Side-chain replacements in a minibinder against a carboxypeptidase regulatory-like domain-containing protein

A loop proline, ringed by binder side chains, was the most distinctive residue of the site studied here. It belonged to the target, a carboxypeptidase regulatory-like domain-containing protein from Planctomycetaceae. The binder had 63 residues, forming two helices joined by a loop. All structures and changes in binding described below were predicted by computation, and none was observed in an experiment.

Target sequence (possibly one domain of the protein): MALIAGCGSVDSWTKSLPDTIEAGGYVTLNSVPVEGASVVFAPVDGKYAATGVTNSSGYFELKAFPSKSGAVPGNYKVGVMQTVQFDDSGKAFDPGEDSEHHDAATASVGWKNALPDRYKSPETSGLTASIPDGGTTEIKIELMP

Starting binder: MSEKEKEERELIEYLEDMRDMLNENLGPALKNGLADKALIKVYKILIKQFAEEFIEKLEKLAQ

Modelled complex:
Amino acid sequence: MALIAGCGSVDSWTKSLPDTIEAGGYVTLNSVPVEGASVVFAPVDGKYAATGVTNSSGYFELKAFPSKSGAVPGNYKVGVMQTVQFDDSGKAFDPGEDSEHHDAATASVGWKNALPDRYKSPETSGLTASIPDGGTTEIKIELMP
Amino acid sequence: MSEKEKEERELIEYLEDMRDMLNENLGPALKNGLADKALIKVYKILIKQFAEEFIEKLEKLAQ
Repeated sequence: MALIAGCGSVDSWTKSLPDTIEAGGYVTLNSVPVEGASVVFAPVDGKYAATGVTNSSGYFELKAFPSKSGAVPGNYKVGVMQTVQFDDSGKAFDPGEDSEHHDAATASVGWKNALPDRYKSPETSGLTASIPDGGTTEIKIELMP
Repeated sequence: MSEKEKEERELIEYLEDMRDMLNENLGPALKNGLADKALIKVYKILIKQFAEEFIEKLEKLAQ
């Protein structure tokens, strides 16, 4: 049923949400997969950003919208950070690790970025990526200390 | 379950998904004090595009 043969404003039509395509890739630091890293893709020539978080293999899937997977094709600048808790010894604490390295008496004292800070923002990272119209799962985000 | 009730459930799920996406990205930046001007610009884009989708779903429910 067509509720409205719309005399709606031009703005309502120009705000249609775009389709997304499968997009993902891997984050490494010195060739080692980075787990639990937050990635943000800032559009260079488009309107839509995307974000993801890496799994235990360093793989991330991008989402532009909460309701569906994928991102809008285009060119992006990329930011990456890995926020971890640290203990009194300055050692990064990973809640998923075996407790033999971190007992209950070792208190977390704060949060820090476990990656070089230059990578945190798309504008300072020097990292770029392209998402083709057909999508990709092979975006490589290769970080150096 | 009626179509309207299904749409209401989907909208509640959307709010939970939006919360989770923000907690996975903006949350970490705030926790480690690294939310600078450039990074905040990207989060503003993300939040606006989430809001566009959310508003579309709200308008559908109001029909």

Each mutant was made from and compared with the parent, meaning the best design up to that point. All replacements were in the binder, and because they came in groups, their individual effects could only be inferred.

Changing glutamate 24 to proline and lysine 31 to arginine, both in the first helix, weakened the modelled interaction. Pro24 kept the contacts with target Ser38 and Val53, but Arg31 only grazed target Trp111, against which the lysine had rested. Binder Pro28 and Asn32 lost their hydrogen bonds to target Thr83. Proline lacks a backbone amide hydrogen and may have distorted this stretch of helix.

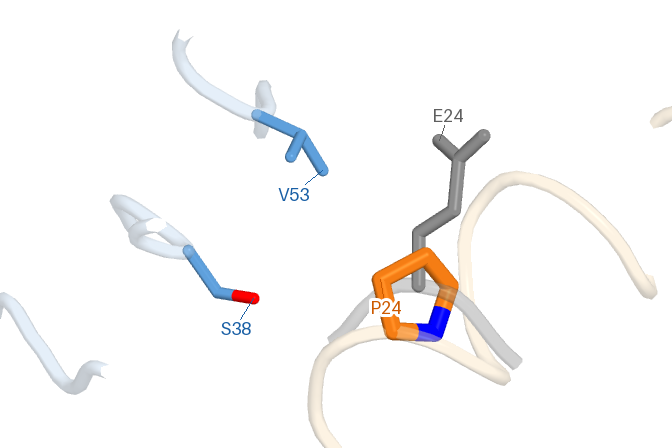
Glutamate 24 to proline beside target Ser38 and Val53, with the old side chain gray, the new one orange and target residues blue. Throughout, dashed lines are the polar contacts of just the one model drawn; the text goes by what most predictions agree on, which may be fewer bonds.

A mutant combining asparagine 25 to valine, glutamate 53 to tyrosine and glutamate 56 to alanine ranked lower. Val25 still met target Thr51. In the second helix, Tyr53 stayed against target Leu17 and Phe65 and reached Ser16, but gave up the glutamate's hydrogen bond to Ser67, while Ala56 lost a faint contact with Leu17. The added ring may not have repaid the missing bond.

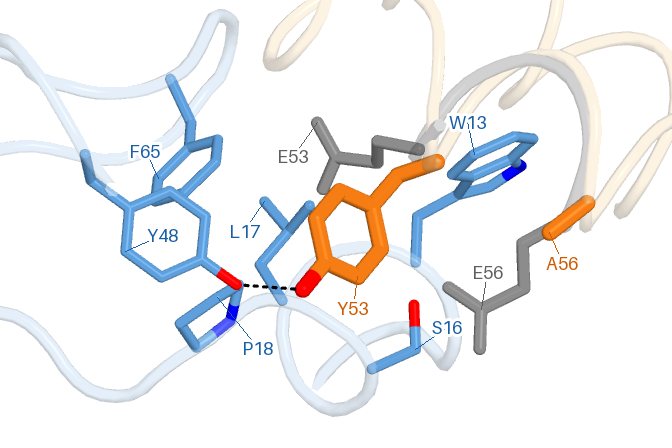
Glutamate 53 to tyrosine and glutamate 56 to alanine near target Ser16, Leu17 and Phe65, with the parent laid onto the new pose.

With methionine 21 to glutamine, phenylalanine 50 to asparagine and lysine 57 to serine, the modelled interaction became much weaker. Gln21 and Asn50 still touched target Pro66 but lost Lys63 and Phe65, respectively, and position 57 no longer brushed target Ser67. Polar amides were probably poor substitutes for hydrophobic groups beside this loop's nonpolar rings.

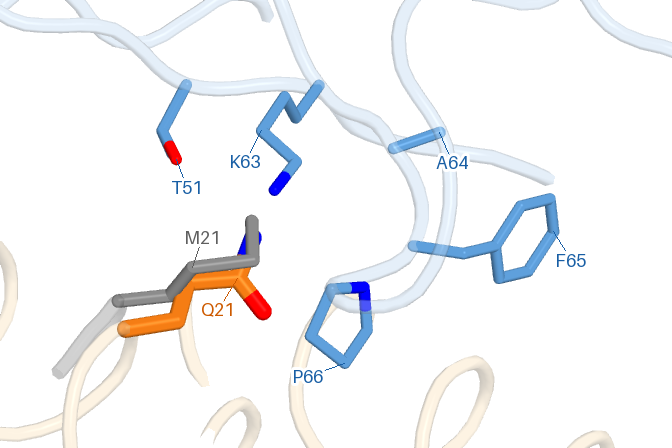
Methionine 21 to glutamine, with target Lys63, Phe65 and Pro66.

The pairing of lysine 31 to tyrosine with isoleucine 55 to arginine ranked higher and became the parent. Neither new residue touched the target steadily, and the lysine's contact with target Trp111 disappeared. Elsewhere, binder Asn25 gained hydrogen bonds to target Ser38 and Gly52, while binder Glu24 and Pro28 lost theirs. The contacts gave no clear explanation for the gain.

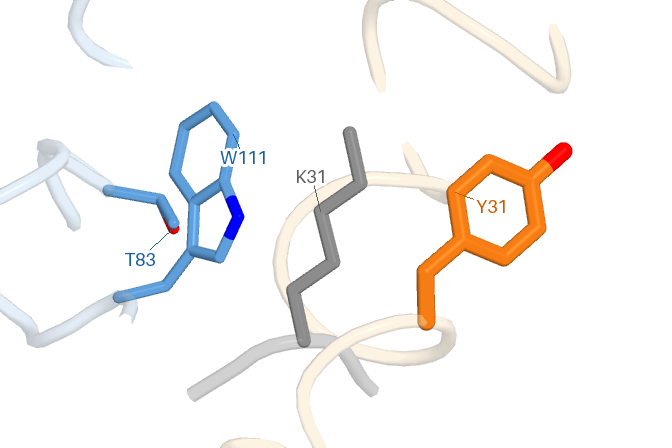
Lysine 31 to tyrosine, with target Thr83 and Trp111.

Asparagine 25 to glutamine, together with glutamate 53 to leucine, greatly weakened the modelled interaction. Asn25 had hydrogen-bonded to target Ser38, Thr51 and Gly52, whereas the longer glutamine merely leaned on Thr51. Leu53 kept target Leu17 but lost Phe65 and the hydrogen bonds to Ser67. Both positions appeared to depend on precisely placed polar groups.

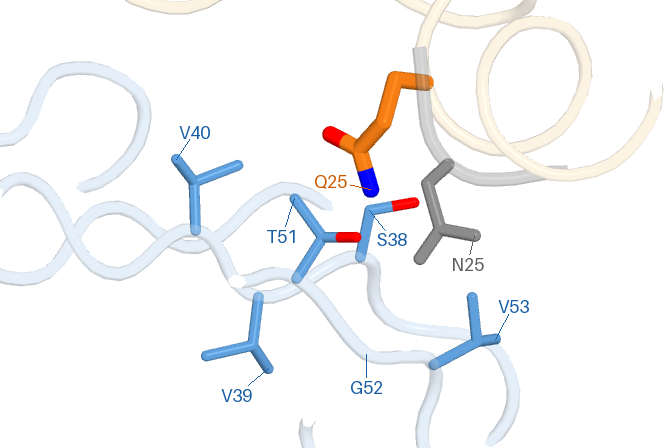
Asparagine 25 to glutamine, with target Ser38, Thr51 and Gly52.

The mutant carrying leucine 46 to histidine and glutamate 53 to proline ranked far lower. His46 preserved the packing against target Ala49, Ala50 and Thr51 and added a hydrogen bond to the Ala64 backbone. Pro53 retained only target Leu17. Losing the bonds to target Ser67 and straining the second helix plausibly outweighed anything the histidine offered.

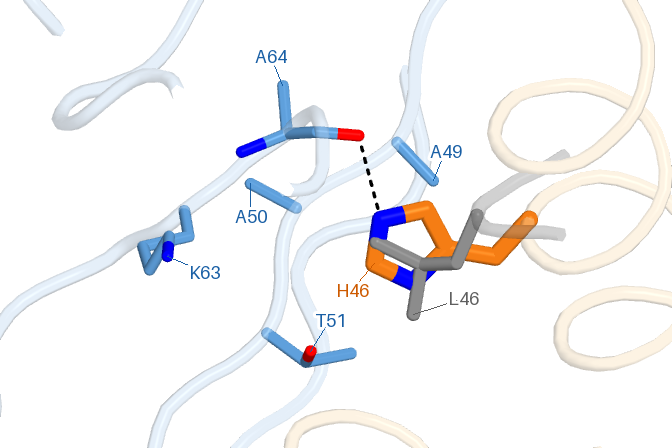
Leucine 46 to histidine, with target Ala49, Ala50, Thr51 and Ala64.

Changing methionine 18 to lysine and tyrosine 43 to isoleucine left the modelled interaction much weaker. Lys18 remained against target Pro66, Ile43 lost a marginal contact with target Val40, and hydrogen bonds to target Gly52 and Ser121 disappeared elsewhere. The local changes were modest for such a fall, although placing a charge in the hydrophobic cluster around Pro66 could have been costly.

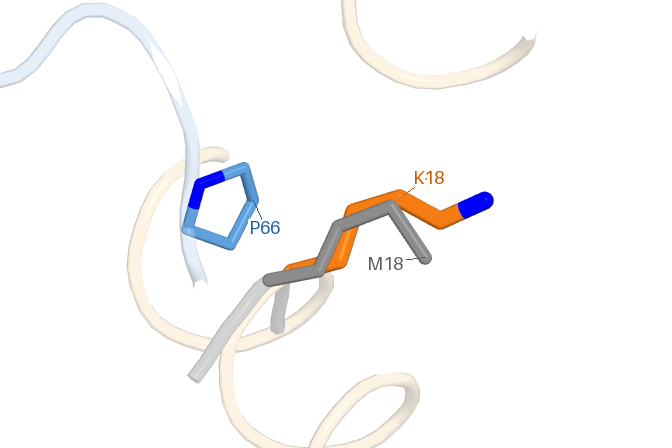
Methionine 18 to lysine beside target Pro66.

Aspartate 17 to tyrosine, glutamine 49 to leucine and arginine 55 to methionine together ranked far lower. The mutant could not be placed reliably on the target, so its contacts were unknown. In the parent, Asp17 touched target Pro66, Arg55 had no steady partner, and Gln49 hydrogen-bonded to the backbone of target Ala49 and Ala64. A leucine side chain cannot make those bonds, a possible cause of the decline.

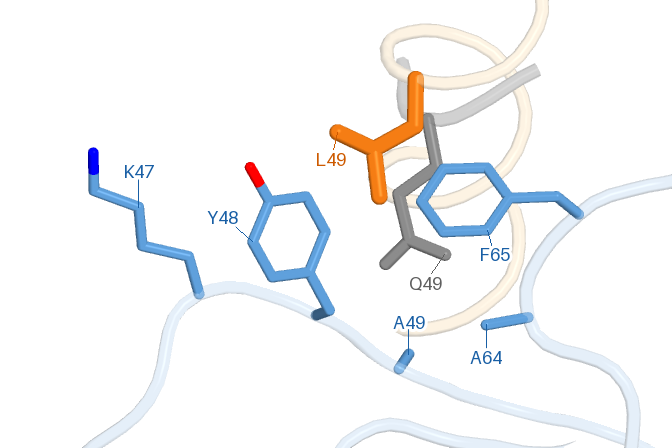
Glutamine 49 to leucine near target Ala49, Ala64 and Phe65, with the mutant laid onto the parent's pose.

After isoleucine 45 to proline and glutamate 59 to aspartate, the modelled interaction was weaker. Pro45 lost the isoleucine's contact with target Ala49, and position 59 had no steady contact in either form. The binder shifted, losing hydrogen bonds from its loop to target Lys120 and Ser121 and bringing its Asp36 near the similarly charged target Asp117. A proline within the second helix may have caused the movement.

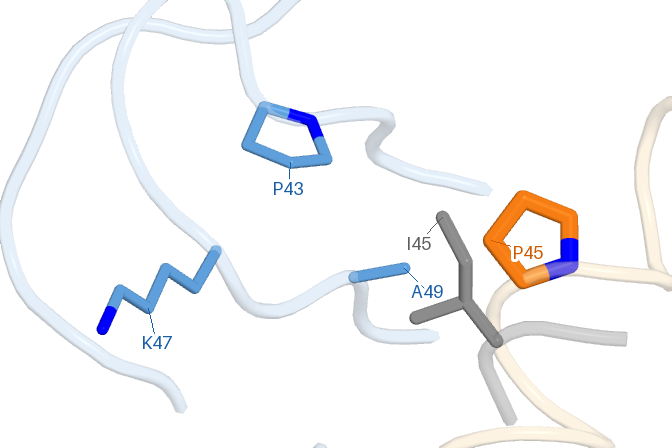
Isoleucine 45 to proline, with target Pro43, Lys47 and Ala49.

Combining aspartate 36 to glutamate, lysine 41 to phenylalanine and leucine 46 to valine gave a much lower rank. The binder moved, and Phe41, unlike the lysine, lay against target Ala42, Pro122 and Glu123. However, Glu36 lost target Lys120 and Ser121, and the shorter Val46 no longer reached target Ala49, Ala50 or Thr51. The new aromatic packing apparently could not compensate.

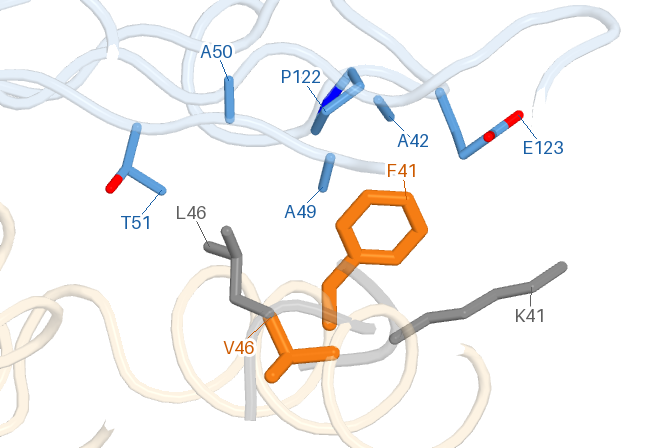
Lysine 41 to phenylalanine and leucine 46 to valine, with target Ala42, Ala49, Thr51 and Pro122.

Aspartate 17 to threonine and asparagine 32 to histidine strengthened the modelled interaction, and both were carried forward. These first-helix positions kept their respective target partners, Pro66 and Trp111, while binder Asn25 traded its bond to target Gly52 for contact with Val53. An uncharged threonine may have suited the proline better, and a histidine ring the tryptophan, but the contacts did not settle this.

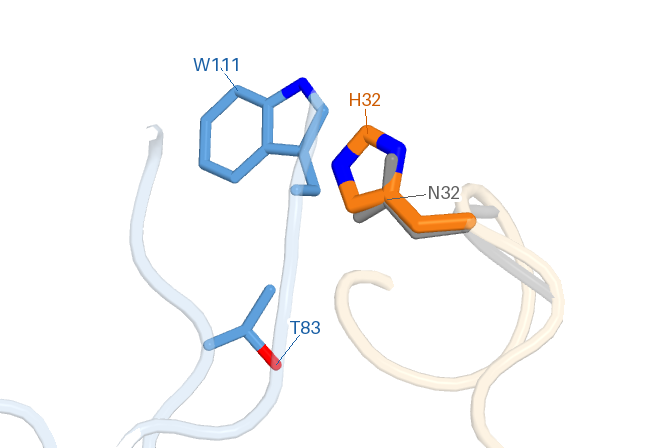
Asparagine 32 to histidine, with target Thr83 and Trp111.

A mutant with asparagine 25 to glycine, alanine 38 to serine and isoleucine 45 to lysine ranked below this new parent. Gly25 kept the backbone hydrogen bond to target Ser38 but lost Thr51, Gly52 and Val53. Ser38 of the binder still touched target Glu123, and Lys45 added contact with target Pro43 and a bond to the Lys47 backbone. Glycine, which also destabilizes helices, seemed the likeliest liability.

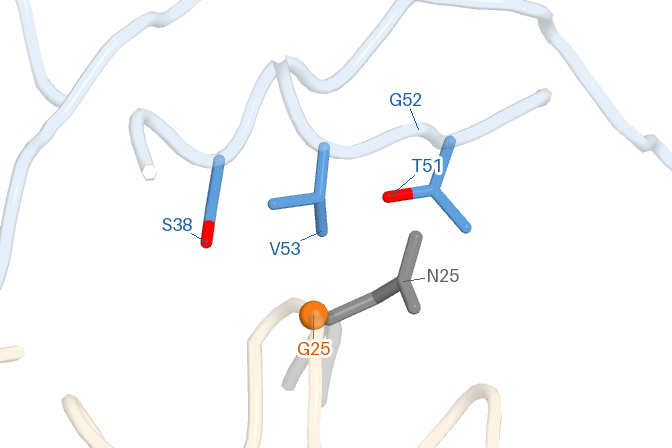
Asparagine 25 to glycine, with target Ser38, Thr51, Gly52 and Val53.

Glutamate 24 to aspartate, leucine 34 to isoleucine and leucine 46 to phenylalanine made the modelled interaction far weaker. Asp24 gained a backbone hydrogen bond to target Ser38, and Phe46 kept the leucine's partners. In the loop, Ile34 held on to target Lys112 and Lys120 but lost Met81 and Thr83. Branching nearer the backbone may have spoiled that fit, though crowding by Phe46 was also possible.

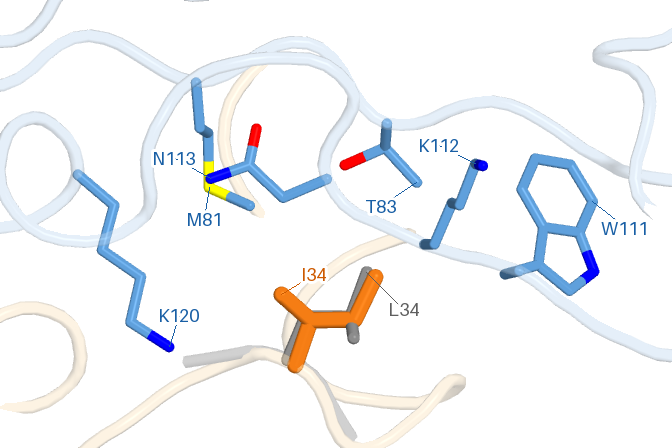
Leucine 34 to isoleucine, with target Met81, Thr83, Lys112 and Lys120.

With leucine 34 to lysine and phenylalanine 50 to leucine, the design ranked lower. Lys34 kept none of the leucine's steady contacts, even the backbone bond to target Lys120, and Leu50 retained target Pro66 without Phe65. A positive charge was probably unwelcome between target Met81 and the neighbouring lysines.

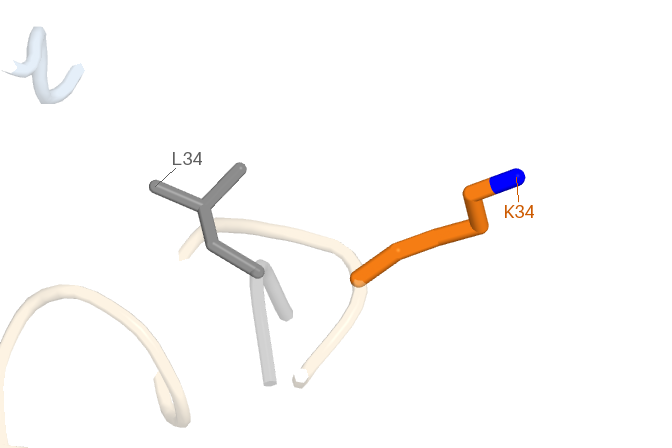
Leucine 34 to lysine, with the parent laid onto the new pose and no target residue near enough to draw.

Changing proline 28 to phenylalanine and glutamate 52 to aspartate sharply weakened the modelled interaction. Pro28 had sat against target Thr83, whereas Phe28 only skimmed target Trp111, and binder Leu34 also lost Thr83. The shorter Asp52 gave up a salt bridge to target Lys15. The bulky ring may have disturbed packing near the binder's loop, although either replacement could have contributed.

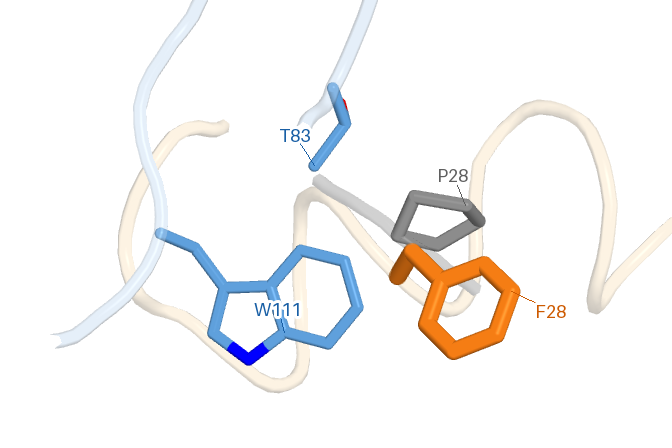
Proline 28 to phenylalanine, with target Thr83 and Trp111.

Tyrosine 14 to phenylalanine, lysine 37 to aspartate and glutamate 52 to methionine produced a mutant that ranked higher and became the parent. Phe14 kept target Pro66 but not Ser67, and position 37 remained without a steady contact. Met52 exchanged the salt bridge to target Lys15 for packing against Leu17 and Tyr48, and binder Arg55 now reached target Trp13. The salt bridge was thus dispensable here, perhaps because a flexible nonpolar chain suited the adjacent hydrophobic surface.

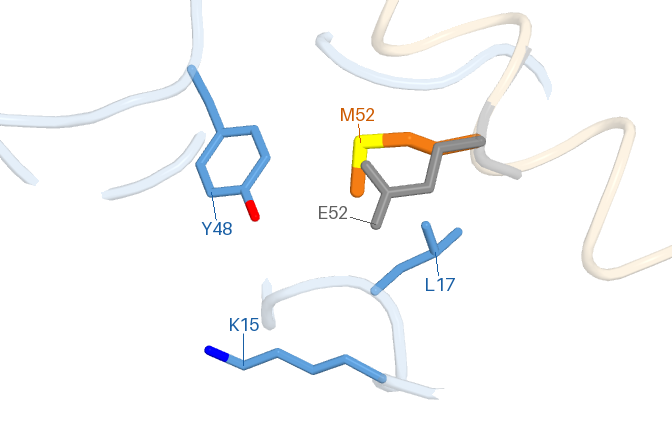
Glutamate 52 to methionine, with target Lys15, Leu17 and Tyr48.

Methionine 18 to tryptophan, alanine 38 to valine and glutamate 56 to glycine ranked far lower in combination. Trp18 still met target Pro66, Val38 added target Ser121 to Glu123, and Gly56 lost target Leu17. The contacts explained little of so large a drop, but oversized side chains or a helix loosened by glycine might have been responsible.

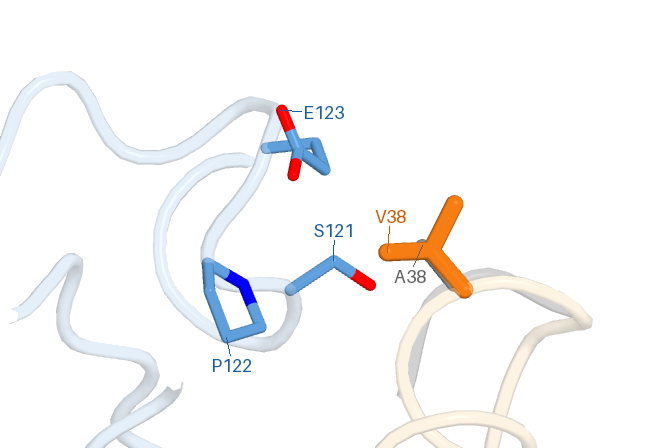
Alanine 38 to valine, with target Ser121, Pro122 and Glu123.

The best design overall therefore carried Phe14, Thr17, Tyr31, His32, Asp37, Met52 and Arg55. It ranked far above the starting binder, and its interface was predicted with confidence.

Final binder: MSEKEKEERELIEFLETMRDMLNENLGPALYHGLADDALIKVYKILIKQFAMEFREKLEKLAQ

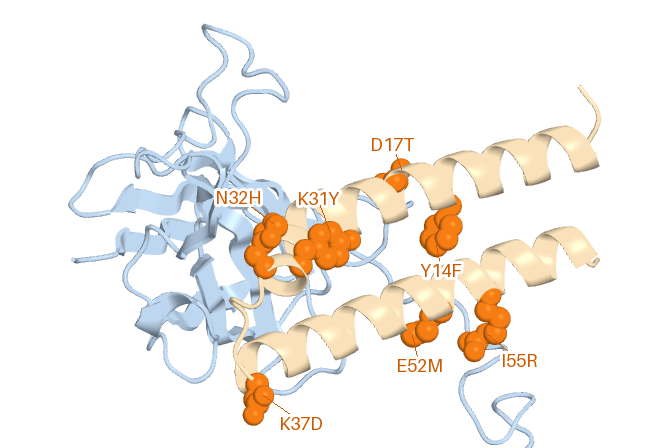
The final complex, with the target pale blue, the binder pale orange and side chains that differ from the start as orange spheres.

The predictions favored a largely hydrophobic collar around target Pro66, supplied by binder Phe14, Thr17, Met18, Met21 and Phe50. They also favored closely fitted nonpolar side chains elsewhere: Leu46 on target Ala49 to Thr51, Leu34 against target Met81 and Thr83, compact Pro28 on the same threonine, and Met52 on target Leu17 and Tyr48. Binder His32 and Arg55 met target Trp111 and Trp13, respectively. Polar groups of the proper length were preferred where hydrogen bonds formed, from Asn25 to target Thr51, from Gln49 to the backbone of target Ala49 and Ala64, and from Glu53 to target Ser67.

Although no replacement was tested alone, the predictions argued against new prolines or glycines in the helices, charged or polar side chains at binder positions 18, 21 and 50, and changes to the shape of the leucines at 34 and 46. They favored keeping the hydrogen-bonding side chains at 25, 49 and 53 while extending nonpolar packing beside them.